Interviewer: The target is UPF0102 protein HMPREF0378_0402, from Eubacteriales Family XIII. Incertae Sedis: MKDKKLLGYYGEEMAAGMLYAQGYEILERNFRCKFGEADIICKNSKELFVVEVKTRTSMRYGRPAENVGSNKQNKLKKIGRFYILSNKINNLSIRFQVVEILIRQNYFCF

The starting design is a 66-residue minibinder: MLIVKLTKKDGSVDTYYYTDPEEAKAKFLELVRIASENSYEAELINEGMPFYEGGVPVDSVRVRFF

Structure prediction before any mutation:
């Protein structure tokens, strides 16, 4: 089965597991609000992270060409601020994190 | 062979090589912490057999902080 939803699901599960291993508390998955969507929202003692998870299958390696522009950063800030306010969370700086997971090509081509 | 990388804001790259997956993962977590503190990039790359997470073969993981 080769389905972008299934690929994304596995990538998000791996990212969540890695965030747990790094000591973050996962607060939300697939969070949606009027300002947009976030794949994972998590925190540690100092920071709340809005996390984007990108999962792909490729044999090519290299630095991501994509940059997070000021408009996207502003959107992610609004999502984080909305979440903090809605859940009455205090004393956390809002930060952004992109997790990119490359799964072995052809794994999902059964 | 497992490769662990820290890419700094000036584009310079610290690179570490491992044959032991547990040592590579431990180094990766250390570099992720440094990357978080400095808005750098950390990467774990498998040049050989993929490492498995939940039964799914993974070739690389990259984390970027902003």
């Amino acid at each position: 089965m080769k389905d972008k939803k299934l690929l994304g699901y596995y990538g998000e599960e791996m990212a969540a597991g890695m965030l747990y291993a790094q000591g973050y508390e996962i607060l939300e998955r697939n969070f949606r609000c009027k300002f947009g969507e976030a794949d994972i929202i998590c925190k540690n003692s100092k920071e709340l992270f809005v996390v984007e998870v990108k999962t792909r299958t490729s044999m090519r390696y290299g630095r991501p060409a994509e940059n997070v522009g000021s408009n996207k950063q502003n959107k992610l800030k609004k999502i984080g601020r909305f979440y903090i306010l809605s859940n009455k969370i205090n004393n956390l700086s809002i930060r952004f994190q992109v997790v990119e997971i490359l799964i072995r090509q052809n794994y999902f081509c059964f | 062979m497992l490769i662990v990388k820290l890419t700094k804001k000036d584009g310079s790259v610290d690179t570490y090589y491992y044959t032991d997956p547990e040592e590579a993962k431990a180094k990766f977590l250390e570099l992720v912490r440094i990357a978080s503190e400095n808005s750098y990039e950390a990467e774990l790359i498998n040049e050989g057999m993929p490492f498995y997470e939940g039964g799914v073969p993974v070739d690389s993981v990259r984390v970027r902080f902003f």

Where do they meet?

Designer: The binder's fourth strand, Asp59 to Phe65, pairs backbone to backbone with the target strand carrying Val98, Glu100 and Leu102. The binder's first helix and the loop before its fourth strand lie against a target helix bearing Tyr10, Met14, Met18 and Gln22. All structures and effects on binding here are computed, not measured.

Interviewer: What does Gly55Leu/Phe66His do?

Designer: The binder's Gly55 backbone hydrogen-bonds to target Tyr107, and Phe66 rests against target Val68, Phe96 and Val98. Predicted affinity is far lower. The variant has no reliable placement, so I can only infer that the loop needs glycine's flexibility, or that histidine is too polar for that hydrophobic patch.

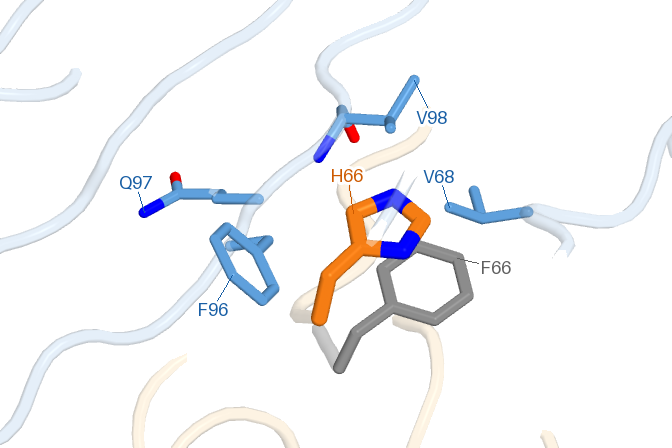
Phe66His overlaid on the earlier pose near target Val68, Phe96 and Val98, with the old side chain gray, the new one orange and target residues blue. In every panel, a dashed line is a polar contact in that particular model; the text follows the consensus of the predictions, so the two can differ.

Interviewer: And Gly54Phe/Arg64Val?

Designer: Gly54 has no lasting partner, while Arg64 hydrogen-bonds to the backbones of target Glu66 and Val98. This variant outperforms the start in silico and becomes the parent sequence. Phe54 reaches target Tyr10, Glu13 and Met14, and Val64 keeps only the strand pairing. Covering the target helix probably helps, though neither change is tested alone.

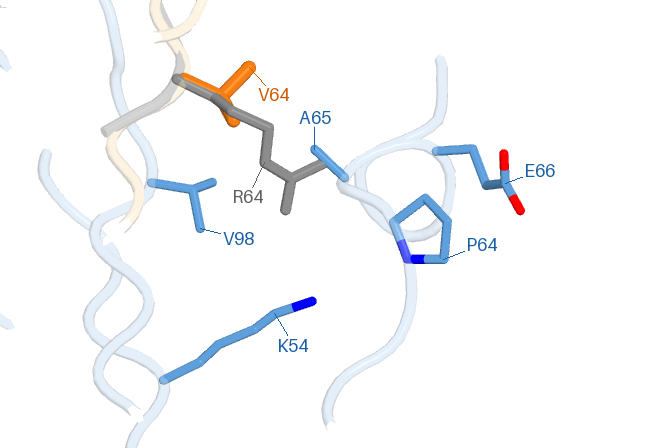
Arg64Val beside target Pro64, Ala65, Glu66 and Val98.

Interviewer: How about Arg33Tyr/Glu53Arg?

Designer: Arg33 makes no consistent contact, and Glu53 leans on target Met14. The variant is expected to be a weaker binder. Tyr33 grazes target Gln22 and Arg53 still meets the methionine, so the contacts don't explain the loss.

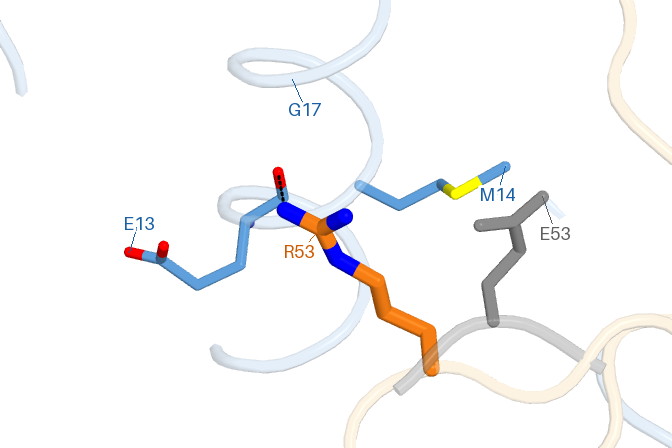
Glu53Arg near target Glu13, Met14 and Gly17.

Interviewer: What happens with Glu53Asp/Phe65Gly?

Designer: Glu53 touches target Met14, and Phe65 covers target Phe49 and Gln97. The pair is predicted to be harmful. Both smaller residues only skim the target, and Phe66 loses its backbone hydrogen bond to target Arg95. Lost packing and a looser strand end are plausible causes.

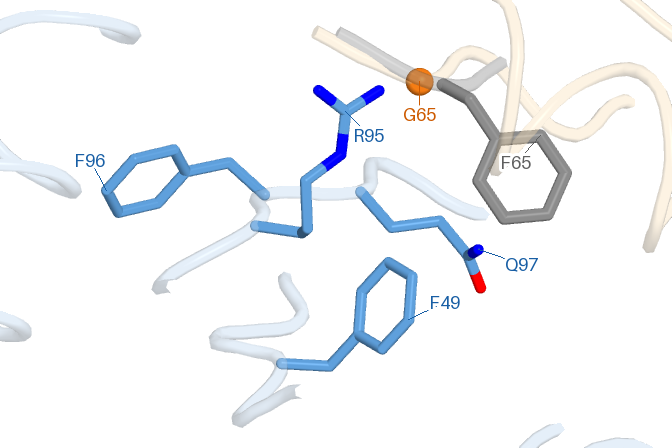
Phe65Gly among target Phe49, Arg95 and Gln97.

Interviewer: And Phe28Met/Arg33Lys, in the binder's helix?

Designer: Phe28 sits against target Met18, while Arg33 has no regular partner. Predicted affinity is about the same, so the parent sequence stays. Met28 only brushes that methionine, Lys33 remains free, and Leu29 picks up target Ala21. The ring at binder position 28 seems dispensable.

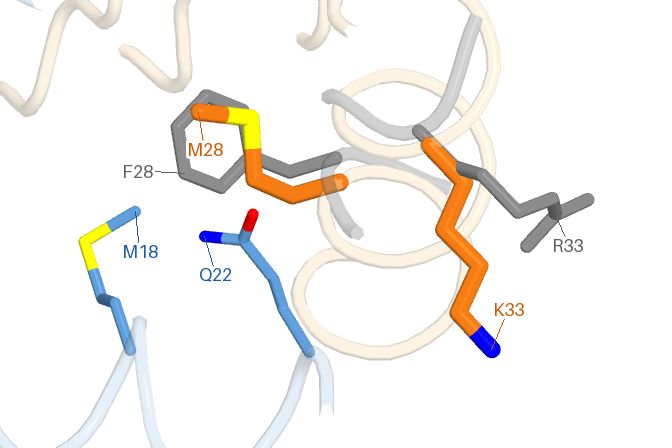
Phe28Met/Arg33Lys with target Met18 and Gln22.

Interviewer: What about Val61Gln/Arg62Leu?

Designer: Val61 contacts target Ile101. Arg62 touches target Pro64 and holds target Glu100 through backbone pairing and a salt bridge. The variant underperforms badly in silico, and no dependable pose emerges. Putting a polar group beside isoleucine, removing the salt bridge, or both may unsettle the central strand.

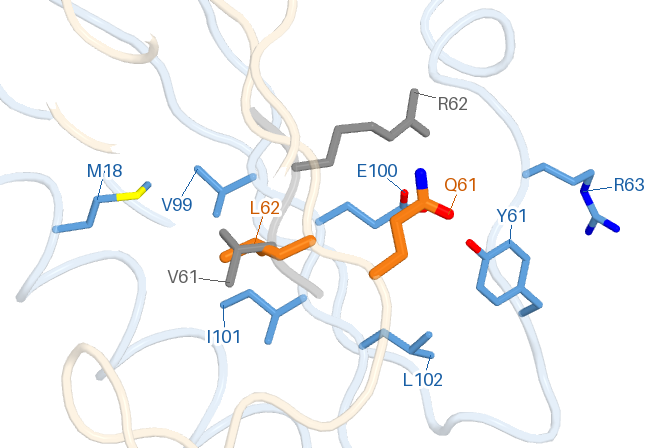
Val61Gln/Arg62Leu overlaid on the earlier pose near target Met18, Glu100 and Ile101.

Interviewer: How does Ser39Asp/Phe65Leu fare?

Designer: Ser39 hydrogen-bonds to target Arg95, and Phe65 lies on target Phe49 and Gln97. A much weaker binder is expected. Asp39 forms a salt bridge with that arginine and Leu65 keeps the ring's partners, but Phe66 loses its backbone bond to the arginine. Perhaps a new charge pair cannot make up for a disturbed strand end.

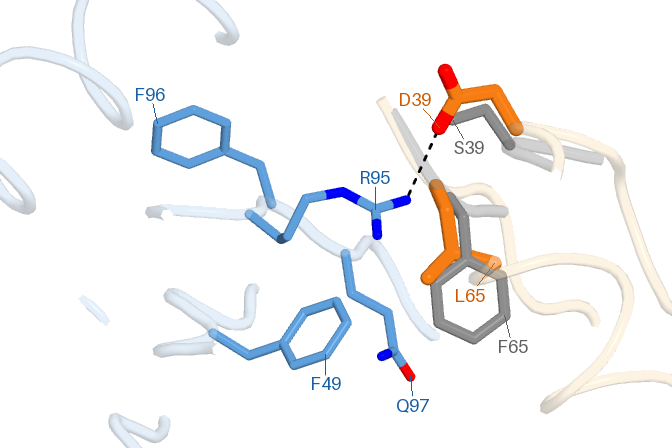
Ser39Asp/Phe65Leu beside target Phe49, Arg95 and Gln97.

Interviewer: And Arg62His/Phe66Tyr?

Designer: Arg62 bridges to target Glu100, while Phe66 nestles against target Val68, Gln73 and Phe96. Predicted affinity is much lower. The binder slides along the target strand: His62 now pairs with target Leu102, and Tyr66 pairs with target Val98 while hydrogen-bonding to target Glu100. One or both original side chains probably help set the register, meaning which residues face each other.

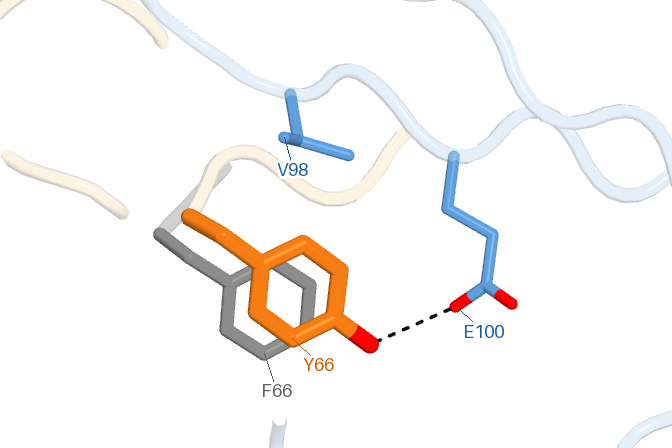
Phe66Tyr near target Val98 and Glu100, with the old binder overlaid on the new pose.

Interviewer: What does Val61Ile/Arg62Lys do?

Designer: Val61 meets target Ile101, and Arg62 meets target Pro64 and Glu100. These changes are predicted to be harmless, but are not kept. Ile61 preserves the hydrophobic contact. Lys62 retains the backbone pairing and adds target Ala65 without forming the salt bridge, suggesting that the bridge itself is not essential.

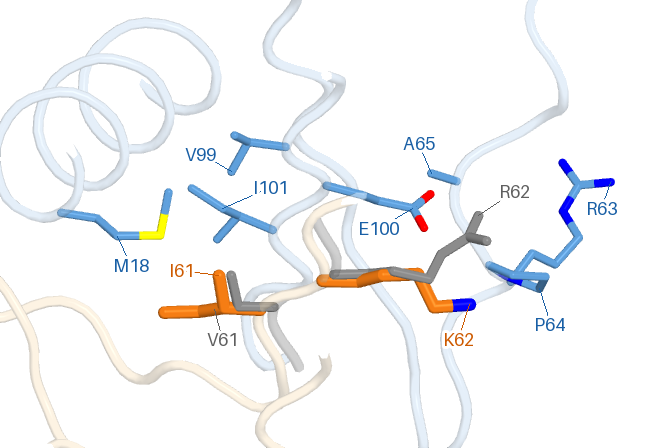
Val61Ile/Arg62Lys with target Pro64, Ala65, Glu100 and Ile101.

Interviewer: How about Ser60Ala/Val64Ala?

Designer: Ser60 and Val64 pair through their backbones with target Leu102 and Val98, respectively. In silico the variant roughly ties with the parent sequence, which stays. Both pairings survive, and Ala60 also nudges against the leucine. These positions appear to contribute mainly through the backbone.

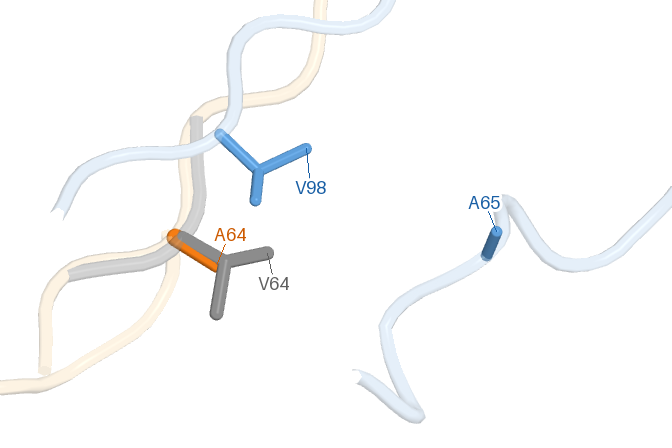
Val64Ala beside target Ala65 and Val98.

Interviewer: And Pro57Glu/Val64Phe?

Designer: Pro57 pairs with target Arg104 and touches target Tyr107, while Val64 pairs with target Val98. Predicted affinity hardly moves, and neither change carries forward. Glu57 gains a salt bridge to the arginine and Phe64 leans on the valine, but binder Gly48 and Pro50 let go of that arginine. Gains and losses may cancel.

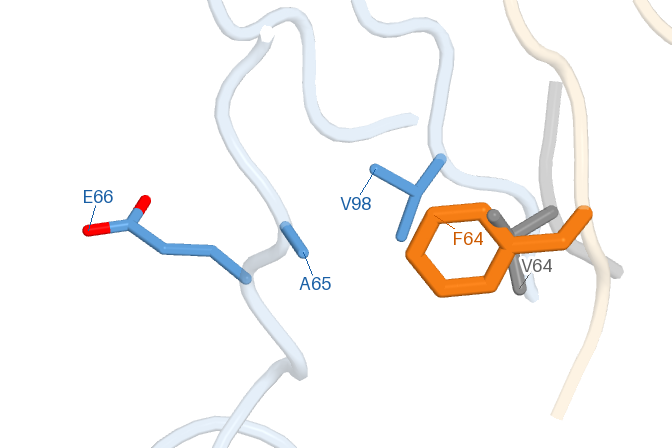
Val64Phe near target Ala65, Glu66 and Val98.

Interviewer: What comes of Gly48Glu/Asp59Tyr?

Designer: Both original residues hold target Arg104, Gly48 by a backbone hydrogen bond and Asp59 by a salt bridge. The variant underperforms in silico. Tyr59 spreads over target Met59, Leu102 and Arg104, but both polar links vanish, and binder Pro50 and Pro57 stop packing against the arginine. That charged group seems better served by polar partners.

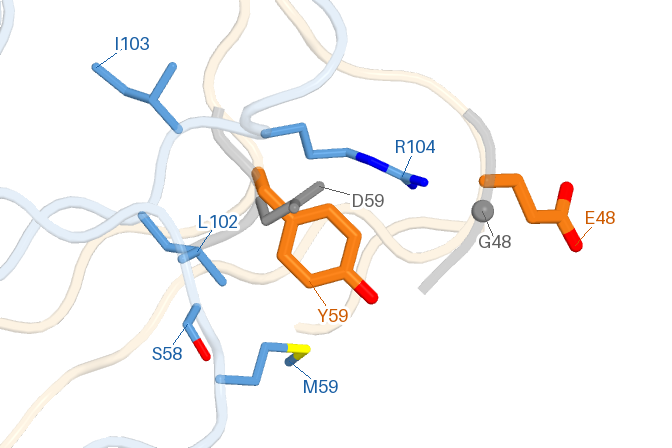
Gly48Glu/Asp59Tyr with target Met59, Leu102 and Arg104.

Interviewer: What about Leu29Tyr/Val56Leu?

Designer: Leu29 lightly touches target Met18, Ala21 and Gln22, and Val56 sits among target Tyr10, Met14, Ile103 and Tyr107. Binding is expected to be similar, so the parent sequence stands. Tyr29 settles on the glutamine, while Leu56 keeps its partners except target Tyr107. The patch apparently accepts either aliphatic side chain.

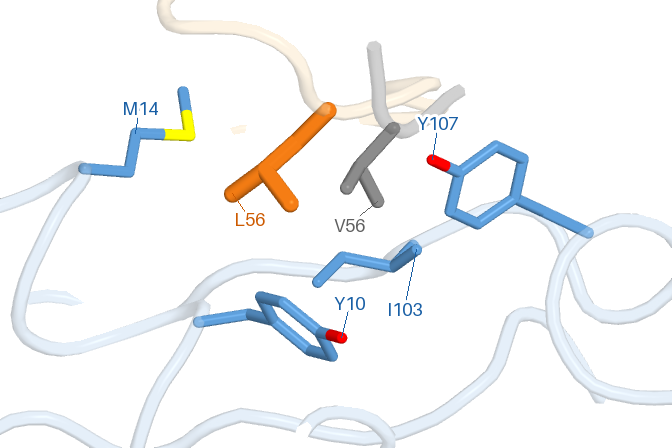
Val56Leu among target Tyr10, Met14, Ile103 and Tyr107.

Interviewer: And Ser60Ile/Phe65Trp?

Designer: Ser60 pairs with target Leu102, and Phe65 rests on target Phe49 and Gln97. The combination is predicted to be very harmful. Yet Ile60 adds target Met59, and Trp65 adds target Tyr24 and Arg95, although Gly48 loses its bond to target Arg104. The contacts explain little, but the extra bulk may strain the paired strands.

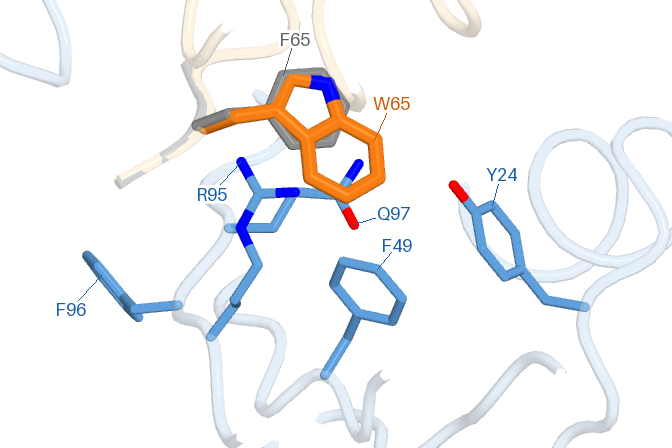
Phe65Trp beside target Tyr24, Phe49, Arg95 and Gln97.

Interviewer: How does Glu53Phe/Val63Ile fare?

Designer: Glu53 touches target Met14, and Val63 touches target Met18 and Val99. Predicted affinity is higher, making this the new parent sequence. Phe53 spans both methionines, Ile63 keeps the same partners, and neighboring Phe54 gains target Gly17 and Met18. Flexible, nonpolar methionines suit aromatic rings, so fuller hydrophobic coverage is a likely reason, though the credit belongs to the pair.

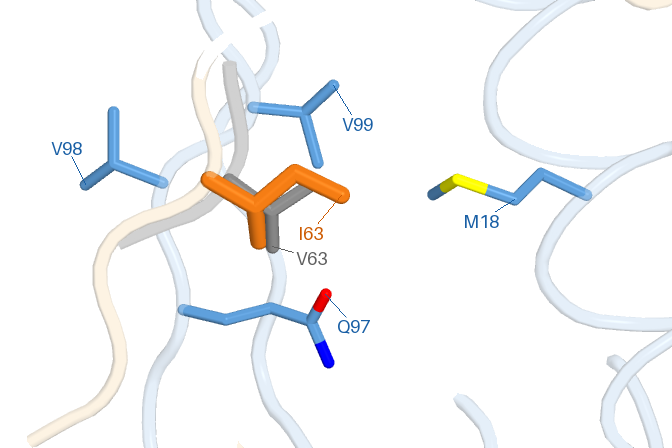
Val63Ile near target Met18, Gln97 and Val99.

Interviewer: What does Phe53Val/Arg62Lys do?

Designer: Phe53 covers target Met14 and Met18, while Arg62 bridges to target Glu100 and lies near the like charge of target Arg63. The result is expected to be a weaker binder. Val53 reaches only target Met14, and Lys62 drops the salt bridge. Since lysine is tolerated in the earlier variant, I suspect the missing ring, but that is not isolated.

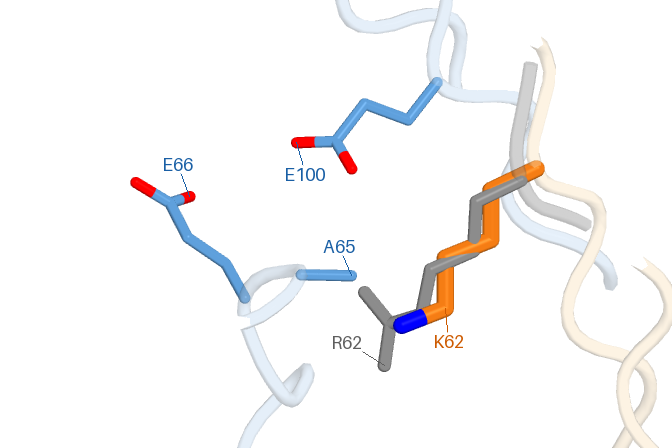
Arg62Lys with target Ala65, Glu66 and Glu100.

Interviewer: And Ser36Arg/Val56Leu?

Designer: Ser36 bonds through its backbone to target Arg95, and Val56 contacts target Tyr10, Met14 and Ile103. The pair is predicted to be harmless, with no gain, and is not kept. Those contacts persist and Arg36 adds target Phe49, while binder Leu29 and Val32 release target Gln22, possibly an even trade.

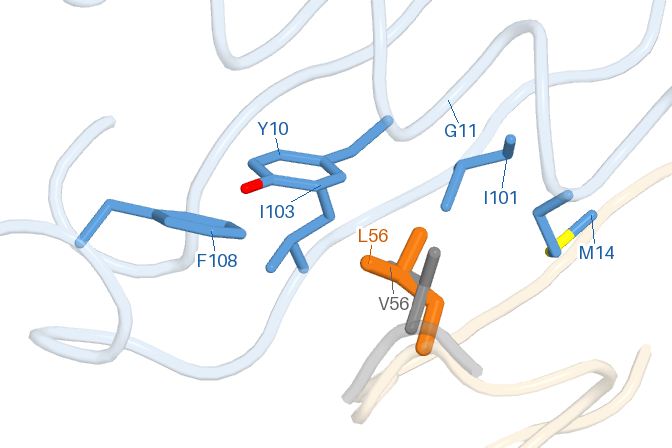
Val56Leu near target Tyr10, Met14, Ile101 and Ile103.

Interviewer: Which design comes out best overall?

Designer: The one carrying Glu53Phe/Gly54Phe/Val63Ile/Arg64Val. Its interface is confidently modelled, and it far outperforms the start in silico: MLIVKLTKKDGSVDTYYYTDPEEAKAKFLELVRIASENSYEAELINEGMPFYFFGVPVDSVRIVFF

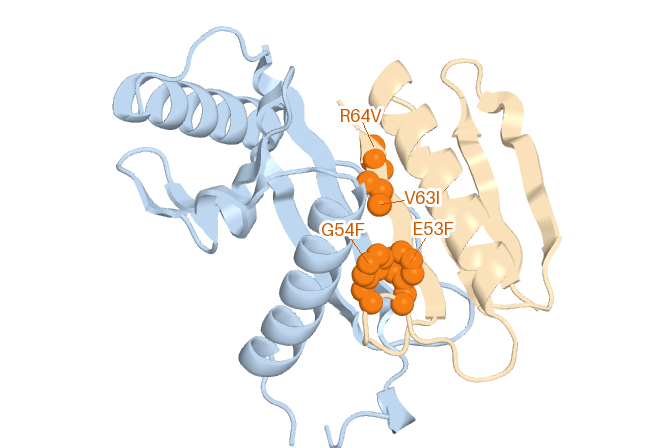
The final complex, with the target pale blue, the binder pale orange and the side chains that differ from the start as orange spheres.

Interviewer: So what does this target want from a binder?

Designer: The predictions favor a strand paired in register along target Phe96 to Arg104, with hydrophobic cover over target Met14 and Met18. On the binder, that means phenylalanines at 53 and 54 and aliphatic side chains at 56, 61 and 63. They also favor Gly48 and Asp59 facing target Arg104, a long positive side chain at 62 opposite target Glu100, and phenylalanines at 65 and 66 against target Phe49 and Phe96. Binder positions 28, 29, 36, 57 and 64 look more forgiving.

The predictions disfavor variants that put a polar residue at binder position 61, strip the polar partners from target Arg104, or replace either terminal phenylalanine, even when contacts are added. Because the changes come in pairs, each preference at a single position remains an inference.